Side-chain changes in a nanobody against an Endozoicomonas STAS domain-containing protein

The target is a STAS domain-containing protein from Endozoicomonas, possibly a single domain of it: MSLERLEPGHYTLRGIVTFDNAAVVEQTGRELLLNELTAGQPQIRISLKELHQGDSATLSVCLSWLRLSGNFDTIFCFSDIPVELQALAKVCGIDNLLEASSCPVS

The starting nanobody, numbered sequentially along its chain, is: DVQLVESGGGLVQPGGSLRLSCAASGFTGTVLLEGWFRQAPGKEREFIGAIWLSNGYTFYAVSEKGRFTISRDNSKNTLYLQMNSLRPEDTAVYYCAAVERDIVTGELTAYWGQGTLVTVSS

All structures and binding effects here come from computation, and none has been tested experimentally.

Q: How does N55D, in the nanobody's CDR2, compare with the starting design?

A: It is predicted to bind far worse, so the starting design remains the current lead. Binder Asn55 hydrogen-bonds to target Gln53, whereas the Asp55 candidate cannot be placed reliably. Aspartate is similar in size but adds a negative charge and loses a hydrogen-bond donor, either of which may upset the pairing with Gln53.

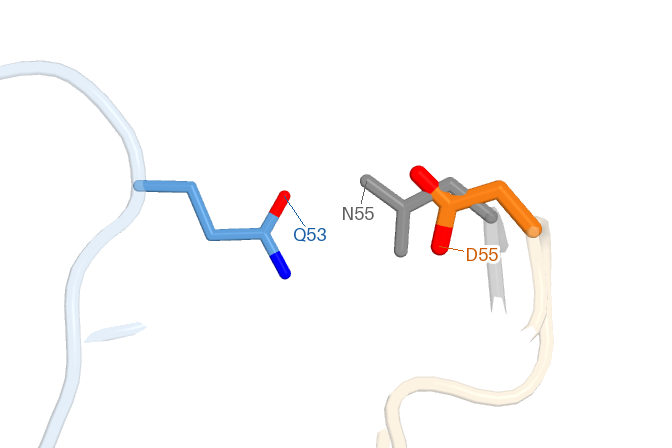
N55D overlaid on the earlier pose beside target Gln53, with the old side chain gray, the new one orange and the target blue. Each close-up shows one of several predicted models, with close polar atoms joined by dashes; only those that persist from model to model count as bonds in the text.

Q: What happens when CDR2 takes both W52N and N55Y?

A: The calculation disfavors the pair, and it is dropped. Binder Trp52 lies against target Gln53 and Glu84 and hydrogen-bonds to the Gly54 backbone, while Asn52 keeps only Glu84. Binder Tyr55 also rests on Glu84, giving up the bond to Gln53. A new bond from binder Tyr57 to the Gly54 backbone apparently fails to compensate.

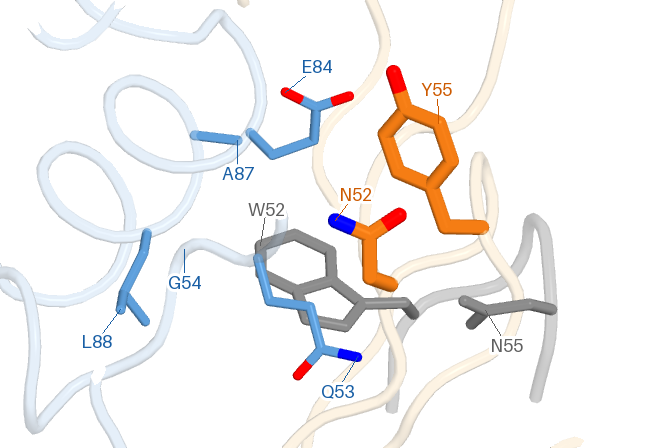
W52N and N55Y with target Gln53, Gly54 and Glu84.

Q: What does Y57T do in CDR2?

A: Predicted binding is essentially unchanged, and the current lead stays. Binder Tyr57 only grazes target Gln53 and Gly54, and Thr57 grazes Gln53, so there seems little to lose in this pose.

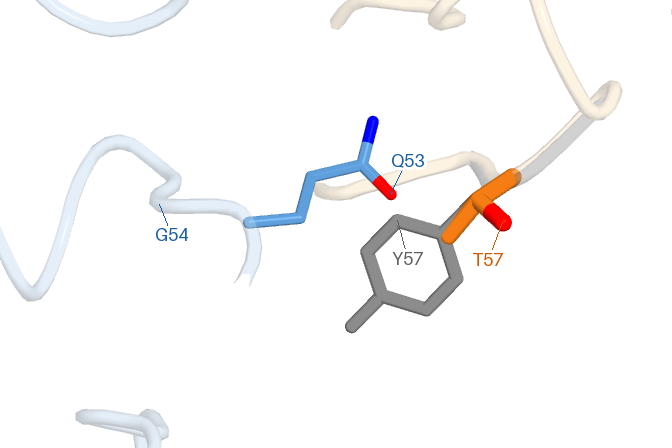
Y57T near target Gln53 and Gly54.

Q: How does Y57L fare together with L108A in CDR3?

A: This candidate underperforms badly in silico and is set aside. Binder Leu108 covers Val83, Gln86, Ala87 and Lys90 on a target helix, and after the changes no dependable pose remains. Since binder Tyr57 is peripheral, shortening Leu108 is the likelier cause, though the pair cannot establish that.

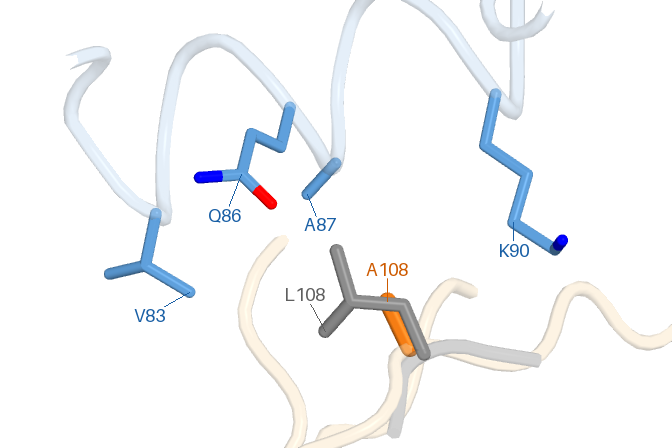
L108A facing target Val83, Gln86, Ala87 and Lys90.

Q: What follows from L32Y in CDR1 combined with N55Y?

A: Binding is predicted to worsen, so neither change is kept. Binder Leu32 touches target Val83 and Ala87, but the bulkier Tyr32 meets only Val83. Binder Tyr55 trades the Gln53 hydrogen bond for one to target Glu84 and leans on both residues. Binder Leu33, Trp52 and Ser54 gain contacts while Leu108 loses target Ala87, so the contacts give no clear explanation.

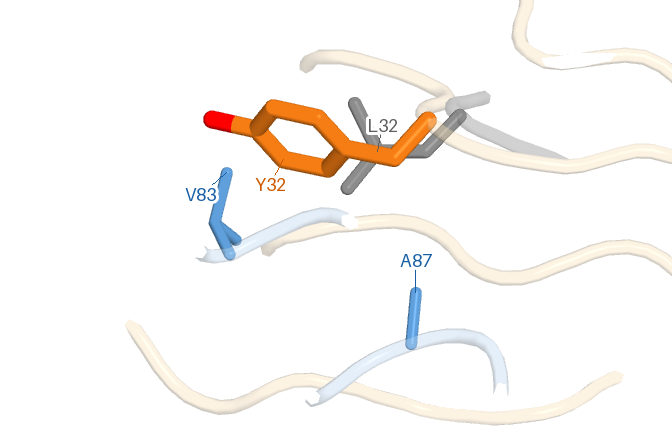
L32Y beside target Val83 and Ala87.

Q: What does L108A do alone?

A: It is strongly disfavored by the calculation, and Leu108 stays. The candidate has no trustworthy pose even with binder Tyr57 intact. Alanine's methyl group is probably too small to cover the stretch of target helix that leucine shields from water.

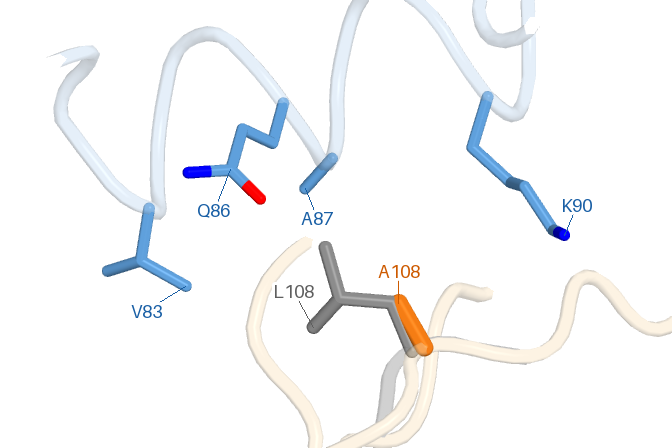
L108A opposite target Val83, Gln86, Ala87 and Lys90.

Q: How does a candidate with N55H and the CDR3 change V99L perform?

A: It is predicted to bind much worse and is discarded. In the current lead, binder Asn55 bonds to target Gln53 and binder Val99 sits against target Ala87 and Val91. The new pose is uncertain. Leucine may crowd the helix, or histidine may substitute poorly for the amide.

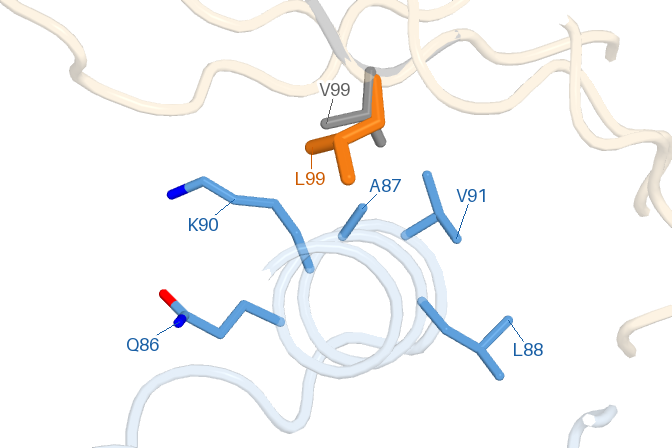
V99L superimposed on the earlier pose near target Ala87, Leu88 and Val91.

Q: What is the effect of L32I with A110V in CDR3?

A: The pair outperforms the starting design in silico and becomes the current lead. Binder Ile32 keeps target Ala87 and shifts from Val83 to Glu84. Binder Val110 retains target Lys90 and also reaches Val91. Elsewhere, binder Leu33 gains Ala87, and framework Phe37 gains target Cys92. The branched nonpolar side chains plausibly fit the helix more closely, though their shares cannot be separated here.

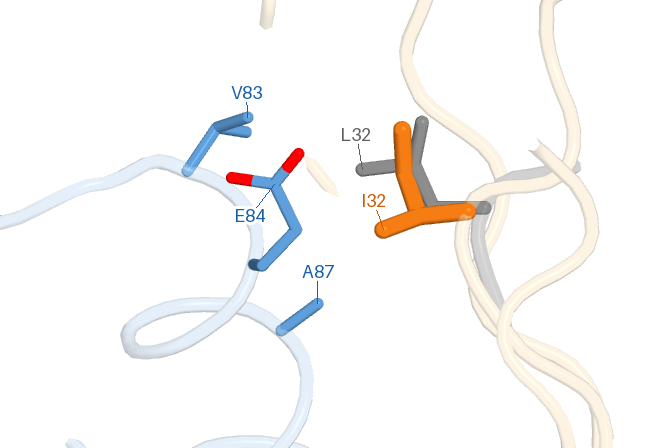
L32I with target Val83, Glu84 and Ala87.

Q: What comes of F59H in CDR2 plus L108R?

A: The calculation heavily disfavors them, leaving the current lead in place. There, binder Phe59 contacts target Asp55 and Leu88, with binder Leu108 along the helix, but the candidate finds no convincing pose. Both changes put polar groups in place of hydrophobic ones, and arginine might also repel target Lys90.

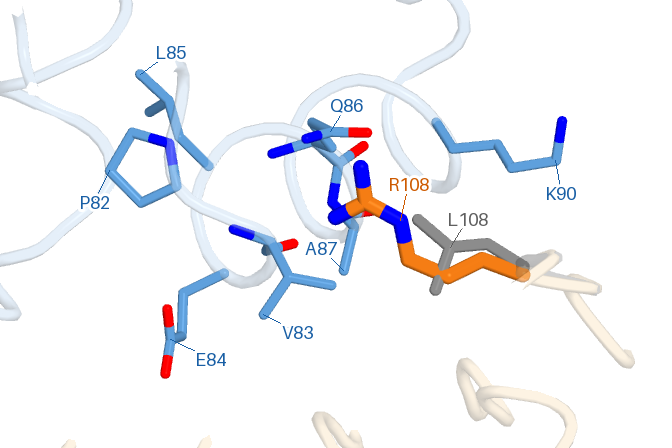
L108R overlaid on the earlier pose near target Val83, Gln86, Ala87 and Lys90.

Q: How does L108F compare with the current lead?

A: It is predicted to bind better and is carried forward. Binder Phe108 meets the same target residues as leucine does: Val83, Gln86, Ala87 and Lys90. Its broad ring probably covers them more fully. In addition, framework Phe47 reaches target Leu88, while binder Tyr57 settles against target Gln53 and hydrogen-bonds to target Asp55.

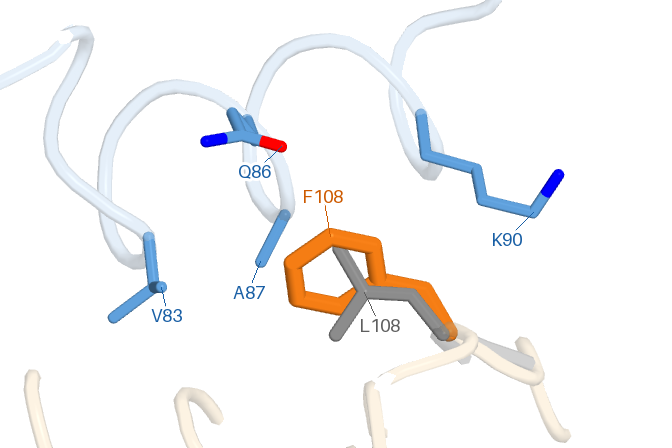
L108F against target Val83, Gln86, Ala87 and Lys90.

Q: What happens with W52Y and the CDR3 change R101M?

A: They underperform by a wide margin in silico and are not kept. In the current lead, binder Trp52 hydrogen-bonds to target Gln53 and the Gly54 backbone and touches Glu84 and Leu88, while binder Arg101 rests on target Val83. The candidate has no reliable pose, and the loss cannot be traced to either change.

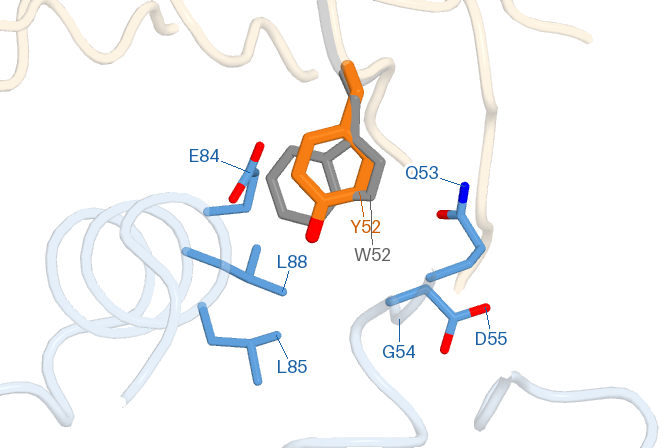
W52Y superimposed on the earlier pose among target Gln53, Gly54, Glu84 and Leu88.

Q: What does the reversal I32L do?

A: It is disfavored by the calculation, so Ile32 stays. Binder Leu32 keeps target Ala87 but misses Glu84, and binder Leu33 loses Ala87. These isomers differ in where they branch, so shape likely explains the preference for isoleucine.

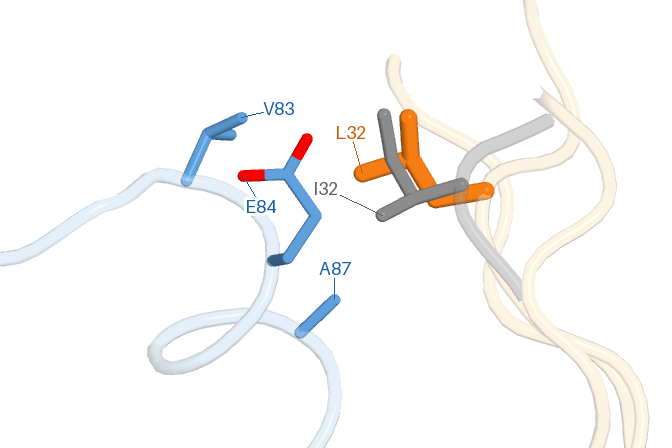
I32L beside target Val83, Glu84 and Ala87.

Q: And if I32L is paired with F108L?

A: Predicted binding is worse, and the current lead holds. Binder Leu32 only skims target Val83 and Ala87, although binder Leu108 keeps phenylalanine's partners. Binder Leu33, Phe47 and Tyr57 lose their packing with target Ala87, Leu88 and Asp55, respectively, suggesting a looser fit overall.

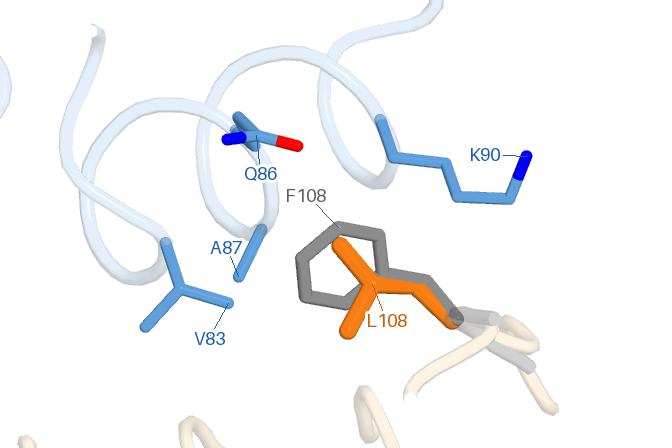
F108L with target Val83, Gln86, Ala87 and Lys90.

Q: What is the result of combining F59R and F108G?

A: The pair is strongly disfavored by the calculation, so both phenylalanines stay. In the current lead, binder Phe59 lies against target Asp55, Ser56 and Leu88, and binder Phe108 covers the helix. The candidate cannot be positioned with any certainty. Glycine leaves no side chain on the helix, probably repeating the problem seen with alanine, and arginine may suit target Leu88 poorly despite the nearby aspartate.

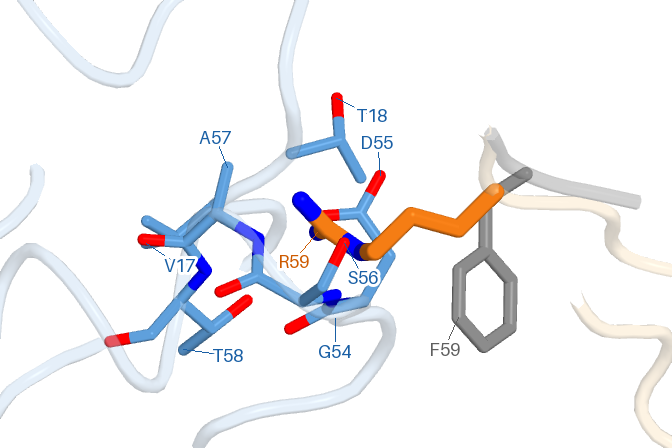
F59R overlaid on the earlier pose near target Gly54, Asp55 and Ser56.

Q: How do S54R and N55Q fare in CDR2?

A: The candidate is predicted to bind far worse and is dropped. Binder Ser54 and Asn55 only brush target Glu84 and Gln53, respectively, in the current lead. Binder Arg54 now forms a salt bridge with Glu84, and Gln55 hydrogen-bonds to it. However, binder Leu33, Phe37 and Phe47 lose target Ala87, Cys92 and Leu88, respectively. The polar gains may come at the expense of more valuable hydrophobic packing.

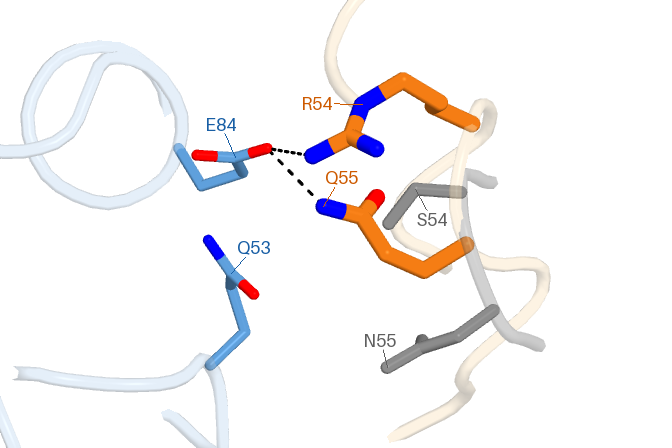
S54R and N55Q beside target Gln53 and Glu84.

Q: What happens when W52F is joined by T109Y in CDR3?

A: The calculation favors this candidate, which becomes the current lead. Binder Phe52 keeps target Glu84 but gives up tryptophan's hydrogen bonds and its contact with Leu88. Neither threonine nor tyrosine at binder position 109 touches the target consistently. Binder Ser54 gains a hydrogen bond to target Glu84, while binder Leu33 loses target Ala87. These contacts do not readily explain the improvement, and neither change can be credited alone.

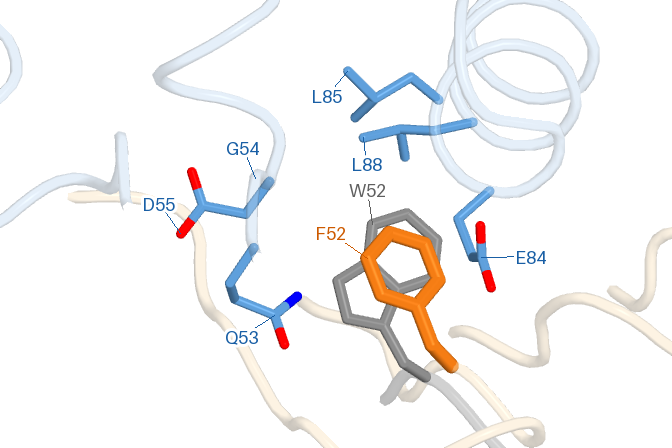
W52F among target Gln53, Gly54, Glu84 and Leu88.

The best design overall carries L32I, W52F, L108F, T109Y and A110V. It is predicted to bind far better than the starting nanobody, with a confidently modeled interface. Its sequence is: DVQLVESGGGLVQPGGSLRLSCAASGFTGTVILEGWFRQAPGKEREFIGAIFLSNGYTFYAVSEKGRFTISRDNSKNTLYLQMNSLRPEDTAVYYCAAVERDIVTGEFYVYWGQGTLVTVSS

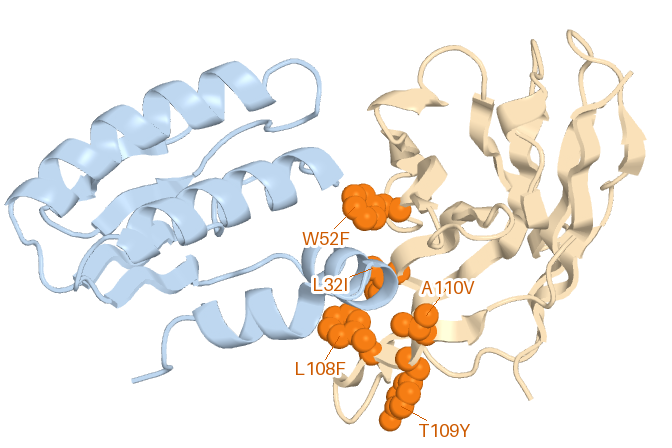
The final complex, with the target pale blue, the binder pale orange and the side chains that differ from the start shown as orange spheres.

The predictions favor a binder that covers the target helix from Val83 to Cys92 with well-fitting nonpolar side chains. Binder position 108 shows this most clearly: phenylalanine outperforms leucine, and alanine falls far behind. Position 32 does better with isoleucine than leucine, and Val110 belongs to a favored pair. Binder Leu33, Val99 and the framework aromatics Phe37, Phe47 and Trp112 complete the packing around target Ala87, Leu88, Val91 and Cys92.

Toward the target's Gln53 to Asp55 loop, the favored design keeps binder Phe59 as an aromatic link to target Leu88, with binder Asn55 and Tyr57 hydrogen-bonding to target Gln53 and Asp55. Binder Phe52 and Ser54 meet target Glu84. The predictions argue against a small side chain at position 108 or aspartate at 55. On the weaker evidence of paired changes, they also discourage larger residues at 55, polar or charged ones at 59 and 108, and new salt bridges that cost hydrophobic packing.